# Side-chain preferences at a nanobody–TUDOR domain interface

The target is the hypervirulence associated protein TUDOR domain-containing protein from Alphaproteobacteria.

Target sequence: MRREFEHGDAVSWDTSQGKTEGRVVRKQTSQTKIKGHIVKASAENPQYIVESDKSGKRAAHKPEELRKV

Starting nanobody, numbered sequentially along the chain: DVQLVESGGGLVQPGGSLRLSCAASGFTLSIYEMGWFRQAPGKEREFIGAIDVADGDTWYAYSEKGRFTISRDNSKNTLYLQMNSLRPEDTAVYYCAADTSDDETSFYFNYWGQGTLVTVSS

Predicted structure:
Amino acid sequence: MRREFEHGDAVSWDTSQGKTEGRVVRKQTSQTKIKGHIVKASAENPQYIVESDKSGKRAAHKPEELRKV
Amino acid sequence: DVQLVESGGGLVQPGGSLRLSCAASGFTLSIYEMGWFRQAPGKEREFIGAIDVADGDTWYAYSEKGRFTISRDNSKNTLYLQMNSLRPEDTAVYYCAADTSDDETSFYFNYWGQGTLVTVSS
């Protein structure tokens, strides 16, 4: 069962500095880049672009890596 | 090491405009992202917006109402914050920040300027 999220959903995820919270920016269904790193998203294997509430930093995460807050 | 120096702060009347600059130097490290923050007296530091250095993509805090614009001069490694329609509640110390981490899981900026004070008052 794949988790689904919408723009603006409050979510949490793990980072190298611990758990952080933020918002879903969008569902990503095609290849893109963040900080020069390739995000290999596709329609079959989508990822979500999220943005930290505290730092504004963006990241791509698979649905199973995010938790609703 | 990276050094960040903000400038352009000062006293401005409500409704006015101000452009802040952030000069980055010390380029033995690559800068991957840069951002602007502010901290008003008695409040937590607040994210304003950021730019991805490689592709120039900008984004802003969810609460931002379109009065501020971030840009970067590639030739001078200088980040700008254009602030329009300023209000007294914009009074704060404004900070430039940089992220030199190639780690896409890092969620903070690791270099910070000393800040420049913007006072919006009649």

Every complex described here is a computed model, and every binding outcome is a prediction rather than a measurement.

## Contacts across the three CDRs

When E33Y/E104S is introduced into the starting nanobody, predicted binding declines. In the starting complex, Glu33 of CDR1 lies against target Lys35 and forms a salt bridge with target Lys57, while Glu104 of CDR3 touches and hydrogen-bonds to target His37. The variant cannot be placed reliably, so its contacts are unknown. Losing the charge pair is a plausible cost, although the effects of the swaps cannot be separated. The starting design remains the incumbent.

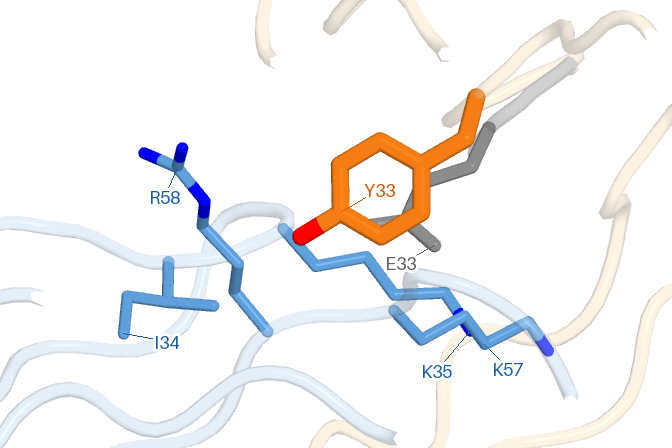
E33Y beside target Ile34, Lys35, Lys57 and Arg58, with the old side chain in gray, the new in orange and target residues in blue. Dashes in these pictures mark polar contacts in a single prediction; some don't hold up in repeat predictions, and the text doesn't count them.

Within the binder, the T105L swap leaves predicted affinity about the same. Thr105 of CDR3 only grazes target Thr15 and Ser16, and leucine extends this faint contact to target Gln17 and His61. Nearby, binder Glu104 loses its hydrogen bond to target His37. The added hydrophobic bulk seems to find little to cover, and the swap is not kept.

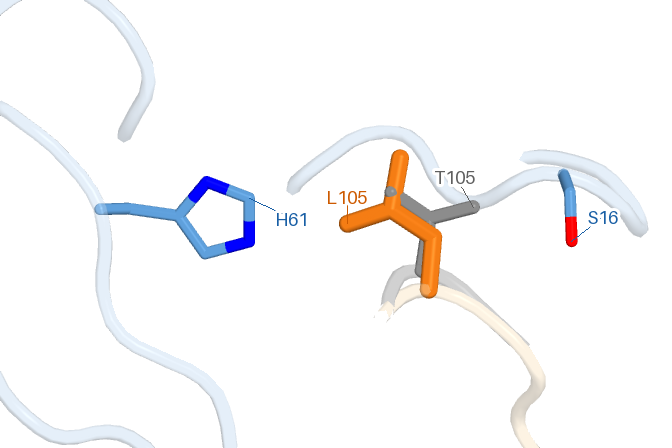
T105L with target Ser16 and His61.

For W59E, predicted binding is lower than the incumbent's. Trp59 of CDR2 hydrogen-bonds to the backbone of target Gly56 and rests against target Arg58. Glutamate might seem a natural partner for arginine, but it has neither the indole's NH donor nor its broad face. The variant has no dependable modeled position and is set aside.

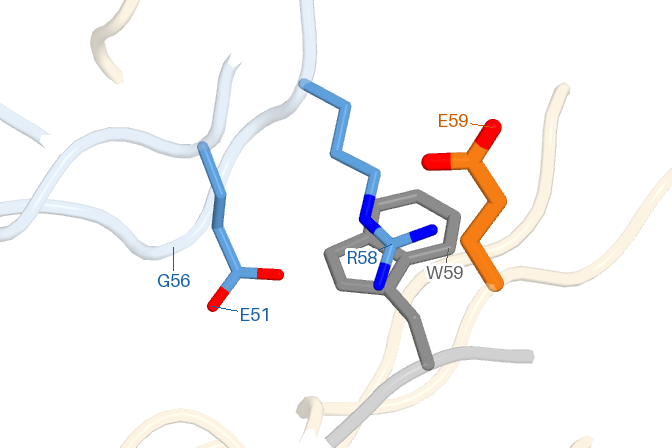
W59E with target Glu51, Gly56 and Arg58.

## The C-terminal stretch of CDR3

If F109W is engineered into the binder, the target is expected to find it a tighter partner. Phe109 lies against target Lys57, and tryptophan preserves that contact while adding a hydrogen bond to the backbone of target Ser55. The likely advantage is a ring that can both cover the lysine's aliphatic stem and donate to a carbonyl. This variant becomes the incumbent.

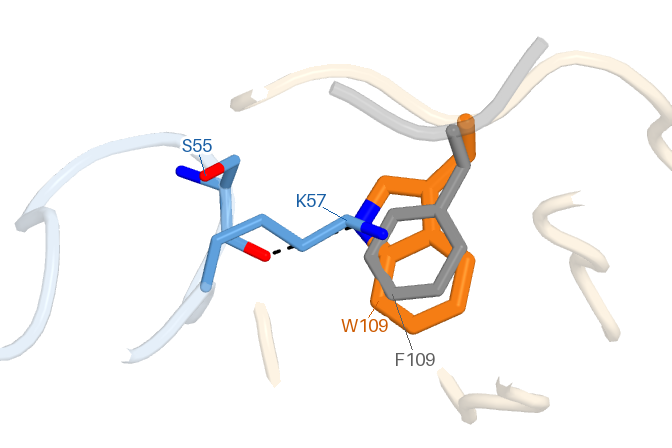
F109W with target Ser55 and Lys57.

In models of the complex, the F107D variant binds far more favorably than the incumbent. Binder Phe107 contacts target Thr15 and Lys57, with a main-chain hydrogen bond to target Gln17. Aspartate keeps the Thr15 and Gln17 contacts, hydrogen-bonds to target Thr20, Ser52 and Ser55, and forms a salt bridge with target Lys54. Elsewhere, binder Glu33 settles against target Lys57, while framework Phe47 loses touch with target Ser55. The target's clustered hydroxyls appear to suit a small carboxylate, which accepts hydrogen bonds that a phenyl ring cannot. The swap is carried forward with F109W.

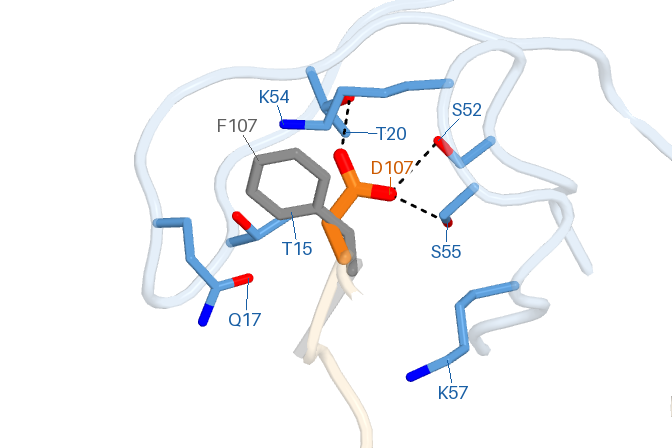
F107D with target Thr15, Gln17, Thr20, Ser52, Lys54, Ser55 and Lys57.

When Y108E is introduced into the new incumbent, predicted binding holds steady. Either residue leans on target Gln17 and bonds through its main chain to target Lys57, suggesting that the aromatic ring is dispensable. Binder Ser106 gains a hydrogen bond to target Gln17 and binder Trp109 packs against target Ser55, without evident benefit. Tyr108 stays.

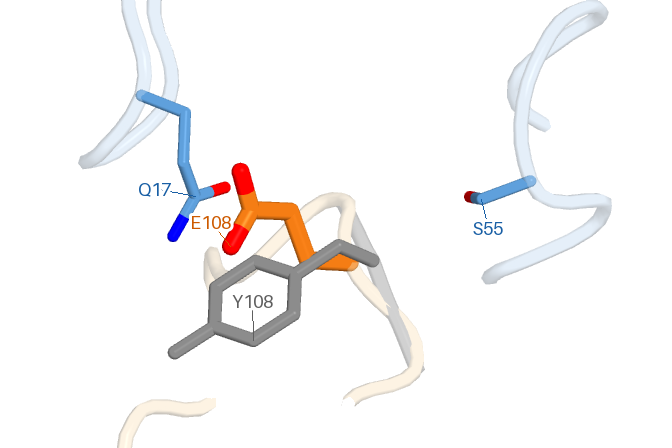
Y108E with target Gln17 and Ser55.

## Around target Lys35 and His37

The Y32W/W59L pair greatly decreases the binder's predicted affinity. Tyr32 of CDR1 rests on target Lys35, whereas tryptophan makes no consistent contact. Binder Leu59 still meets target Arg58 but cannot hydrogen-bond to target Gly56. Although some contacts form elsewhere, binder Asp52 loses its bond to the backbone of target Lys35, and the side chain of binder Asp102 releases target His37. Either swap could be responsible, and neither is retained.

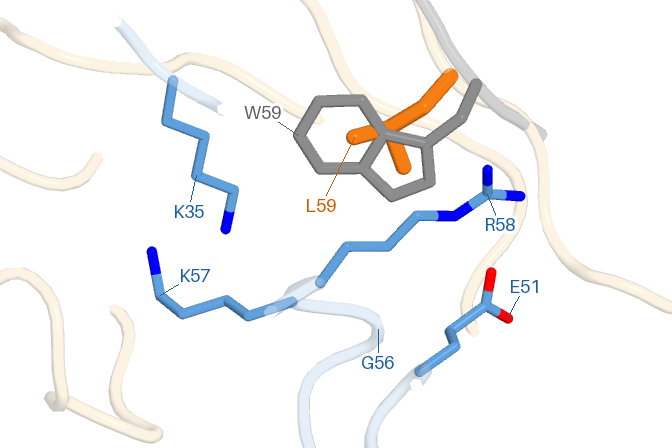
W59L with target Lys35, Glu51, Gly56, Lys57 and Arg58.

For S101D/E104Q, computed binding is essentially unchanged. Binder residue 101 bonds to target Lys35 through its main chain, whether serine or aspartate, and binder Gln104 lies against target His37 as glutamate does. Neither contact requires a charge, which may be why moving one along CDR3 matters so little. The incumbent stands.

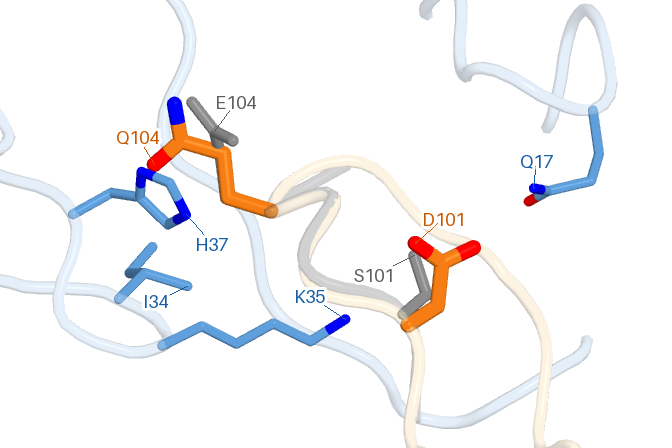
S101D/E104Q with target Gln17, Ile34, Lys35 and His37.

With E104P/S106D built in, the nanobody is predicted to be a tighter partner for the target. Binder Pro104 keeps the contact with target His37 and also reaches target Ile34. Binder Ser106 merely skims the surface, whereas Asp106 forms salt bridges with target Lys35 and Lys57. Proline offers nonpolar surface and may stiffen the loop, while aspartate complements the lysines, but their shares of the gain are unresolved. Both swaps pass into the incumbent.

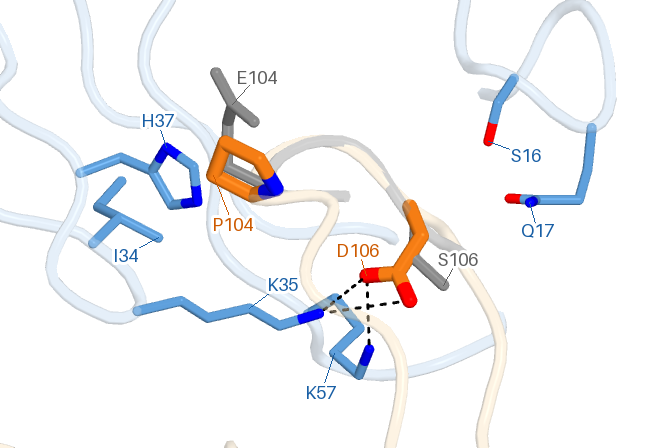
E104P/S106D with target Ser16, Gln17, Ile34, Lys35, His37 and Lys57.

In the modeled complex, the S101T/Y108P variant binds far less favorably than this incumbent. Binder Thr101 preserves the main-chain bond to target Lys35, but Pro108 loses the one to target Lys57 and scarcely reaches target Gln17. Other loop contacts rearrange, and binder Asp106 parts from target Lys35. Proline lacks an amide hydrogen and restricts the backbone, making it the likelier cause, though threonine may contribute. The pair is dropped.

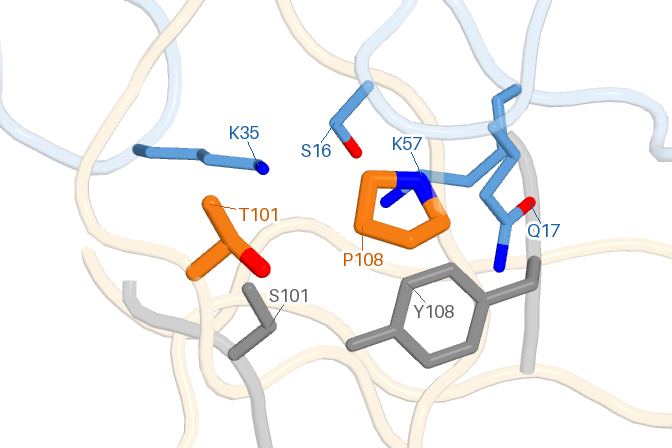
S101T/Y108P with target Ser16, Gln17, Lys35 and Lys57.

When D102Y/W109L is introduced, predicted binding declines sharply. Binder Asp102 hydrogen-bonds to target His37 through both side chain and main chain. Tyrosine instead spreads across target Ile34, Lys35, His37 and Ala59 and bonds to the backbone of target Ala60. Binder Leu109 still touches target Lys57 but forfeits the bond to target Ser55. The pose also shifts, with the salt bridge from binder Glu33 moving from target Lys57 to Lys35. The wider packing apparently fails to repay the disrupted polar contacts, and the incumbent is retained.

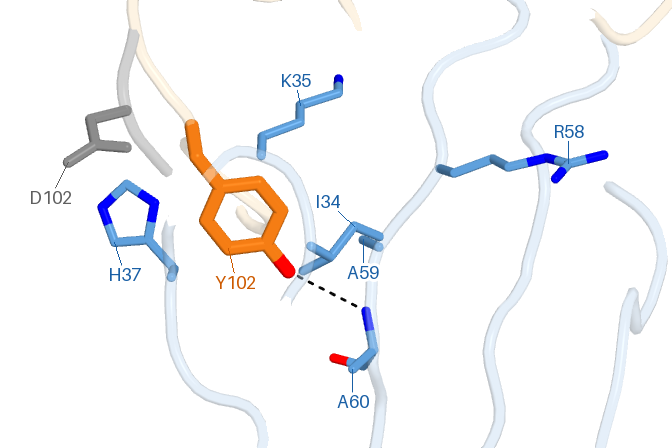
D102Y, with the old binder laid onto the new pose, beside target Ile34, Lys35, His37, Arg58, Ala59 and Ala60.

## The target's Thr15–Thr20 and Ser52–Arg58 segments

Within the binder, P104G/D107A greatly decreases predicted affinity. Gly104 gives up proline's packing against target Ile34 and His37, and Ala107 loses the hydrogen bonds to target Thr20, Ser52 and Ser55, retaining only a glancing contact with target Gln17. Binder Asp106 also loses its salt bridge to target Lys35. The loop is probably both more flexible and less well anchored, and the variant is discarded.

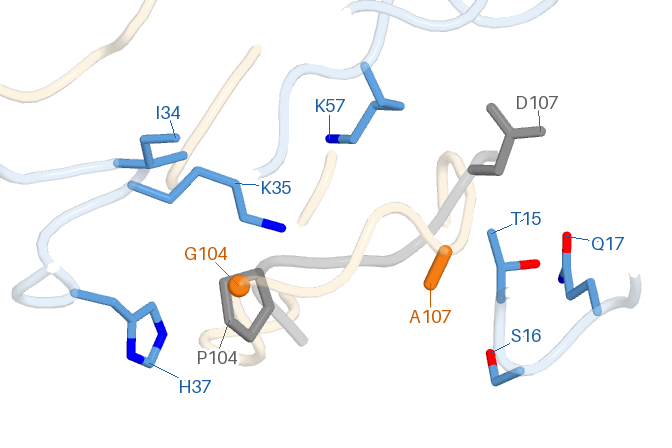
P104G/D107A with target Thr15, Ser16, Gln17, Ile34, Lys35, His37 and Lys57.

For W59E, now made in the current incumbent, predicted binding is much lower. Binder Glu59 does form a salt bridge with target Arg58, but the bond to the backbone of target Gly56 disappears. So do more distant contacts, including binder Tyr32 against target Lys35 and the main-chain bond from binder Tyr108 to target Lys57. Because the swap is made alone, it suggests that a charge pair here is a poor substitute for the indole's shape and hydrogen bond. Trp59 is kept.

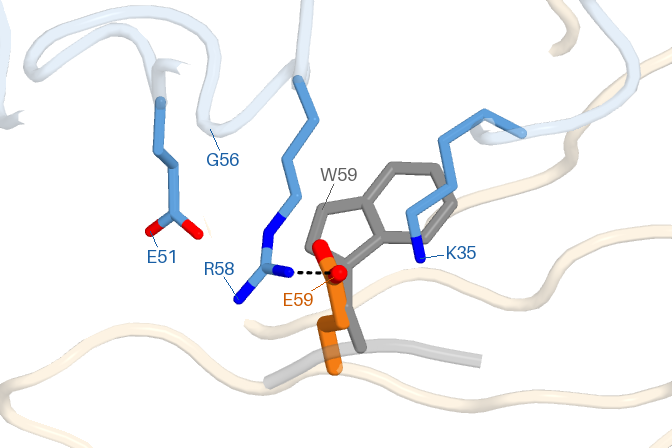
W59E with target Lys35, Glu51, Gly56 and Arg58.

If D106V/D107A is engineered into the binder, the target is expected to find it a much looser partner. Val106 cannot form the salt bridges to target Lys35 and Lys57 and only brushes them. Ala107 makes main-chain bonds to target Gln17 and Ser55, but its methyl group offers the surrounding hydroxyls no acceptor. Removing both carboxylates probably leaves this polar, basic surface poorly matched, and the incumbent keeps them.

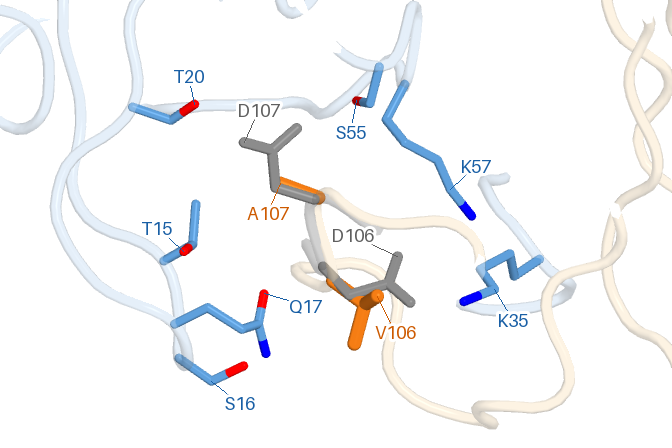
D106V/D107A with target Thr15, Ser16, Gln17, Thr20, Lys35, Ser55 and Lys57.

As modeled, the P104T/W109Q variant binds far less favorably than the incumbent. It removes the proline that meets target Ile34 and His37, together with the indole that engages target Ser55 and Lys57. No trustworthy arrangement of the complex emerges, so there are no new contacts to explain the loss or divide it between the swaps. Neither is adopted.

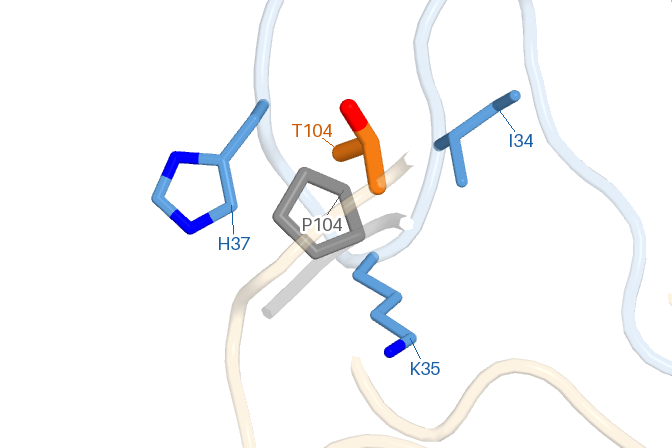
P104T with target Ile34, Lys35 and His37.

When W59E/D103Y is introduced, predicted binding falls steeply. In the incumbent, Trp59 engages target Gly56 and Arg58, while Asp103 bonds to target Ser16 through its side chain and to target Lys35 through its main chain. The variant's placement is too uncertain to assign contacts, and it is rejected. Since W59E alone causes a large predicted loss, the result says little about Tyr103.

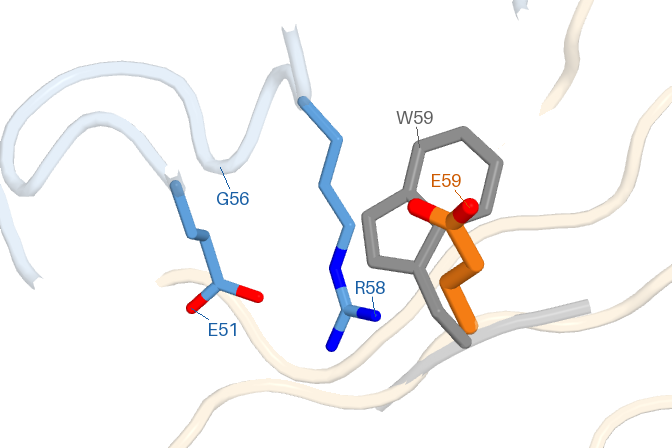
W59E with target Glu51, Gly56 and Arg58.

The Y32F/D103S pair decreases the binder's computed affinity. Phe32 still rests on target Lys35, and Ser103 keeps the main-chain bond to that lysine, but the side-chain bond to target Ser16 is gone. Serine may be too short to replace aspartate, although a role for the missing tyrosine hydroxyl cannot be excluded. The incumbent is unchanged.

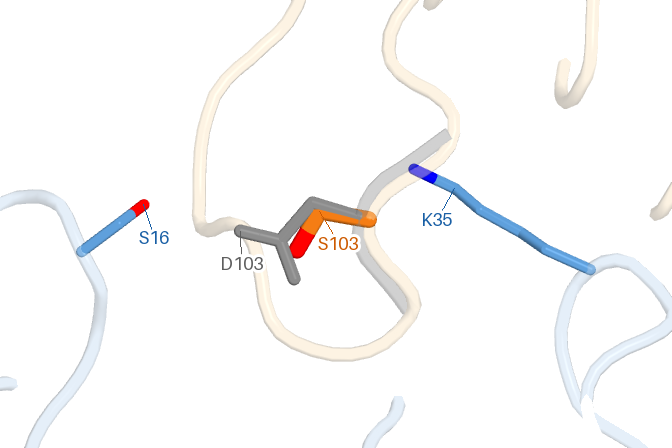
D103S with target Ser16 and Lys35.

For D107Y, predicted binding is far lower. Tyrosine lies against target Thr15 and Lys57, much as phenylalanine does, and bonds through its main chain to target Ser55. The side-chain bonds to target Thr20, Ser52 and Ser55 vanish, as does the bond from binder Asp103 to target Ser16. A hydroxyl on a long, rigid ring apparently cannot stand in for a compact carboxylate, and the swap is not kept.

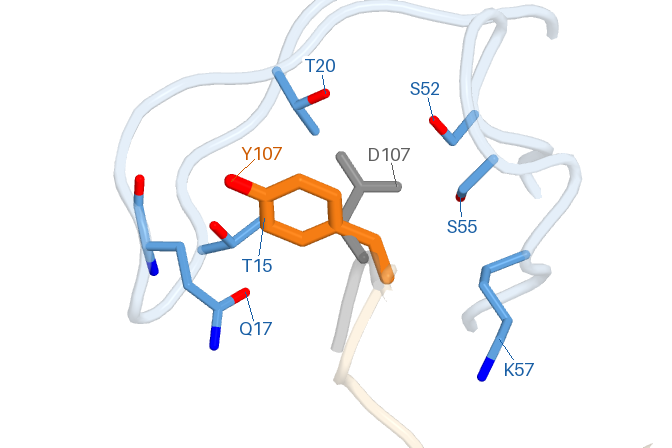
D107Y with target Thr15, Gln17, Thr20, Ser52, Ser55 and Lys57.

With D107L in place, the nanobody is predicted to be a much looser partner. Leucine nestles against target Trp13, Thr15, Thr20 and Lys57, but its side chain cannot bond to the hydroxyls. Binder Asp103 loses target Ser16, and binder Asp106 loses its salt bridges. Since leucine branches as aspartate does, the result points to polarity and charge, beyond shape, as the requirement here. Asp107 remains.

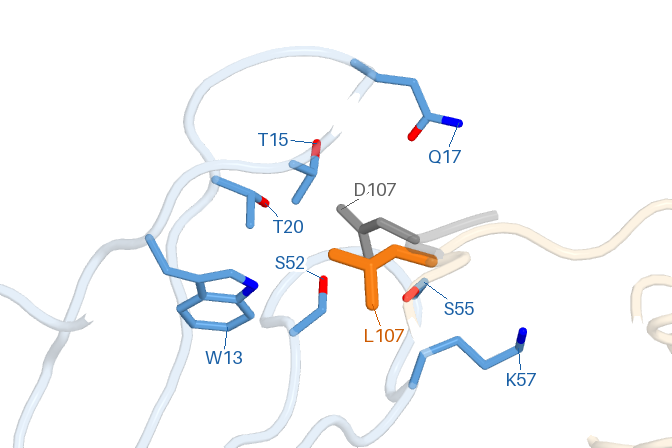
D107L with target Trp13, Thr15, Gln17, Thr20, Ser52, Ser55 and Lys57.

## The interface as a whole

The best design of the series carries E104P/S106D/F107D/F109W. Its interface is modeled with confidence, and its predicted binding is far better than that of the starting nanobody.

Final sequence: DVQLVESGGGLVQPGGSLRLSCAASGFTLSIYEMGWFRQAPGKEREFIGAIDVADGDTWYAYSEKGRFTISRDNSKNTLYLQMNSLRPEDTAVYYCAADTSDDPTDDYWNYWGQGTLVTVSS

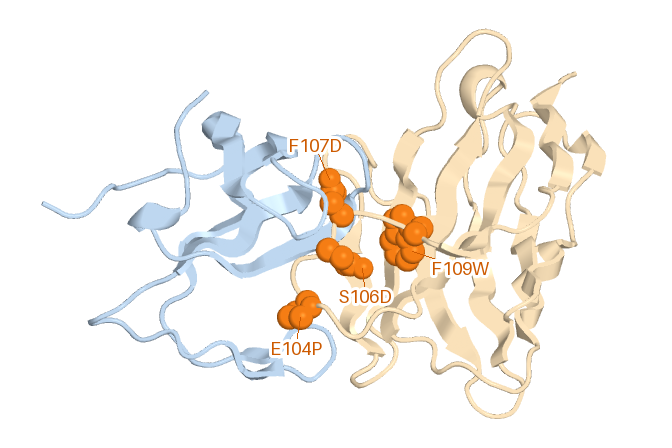
The final complex, with the target in pale blue, the binder in pale orange and side chains that differ from the start as orange spheres.

The predictions favor a binder with short acidic side chains placed precisely in CDR3. The clearest case is Asp107, which faces target Thr20, Ser52 and Ser55 and far outperforms phenylalanine, tyrosine and leucine. Binder Asp106 joins Glu33 and Asp99 around target Lys35 and Lys57, while binder Asp102 and Asp103 engage target His37 and Ser16, respectively, and binder Pro104 covers target Ile34. Support for these other positions is less direct, coming from paired swaps or, for Asp99, from contacts alone.

The predictions also favor tryptophan at binder positions 59 and 109, where it lies against a basic target side chain while hydrogen-bonding to the target backbone. They argue against bulky or nonpolar residues at 107 and glutamate at 59, and more tentatively against proline at 108, whose main chain belongs to the interface. Leucine at 105 and glutamate at 108 are tolerated without gain. Negative charge alone is therefore not enough: it appears to help where it meets well-placed donors or lysines without sacrificing a bond to the target backbone.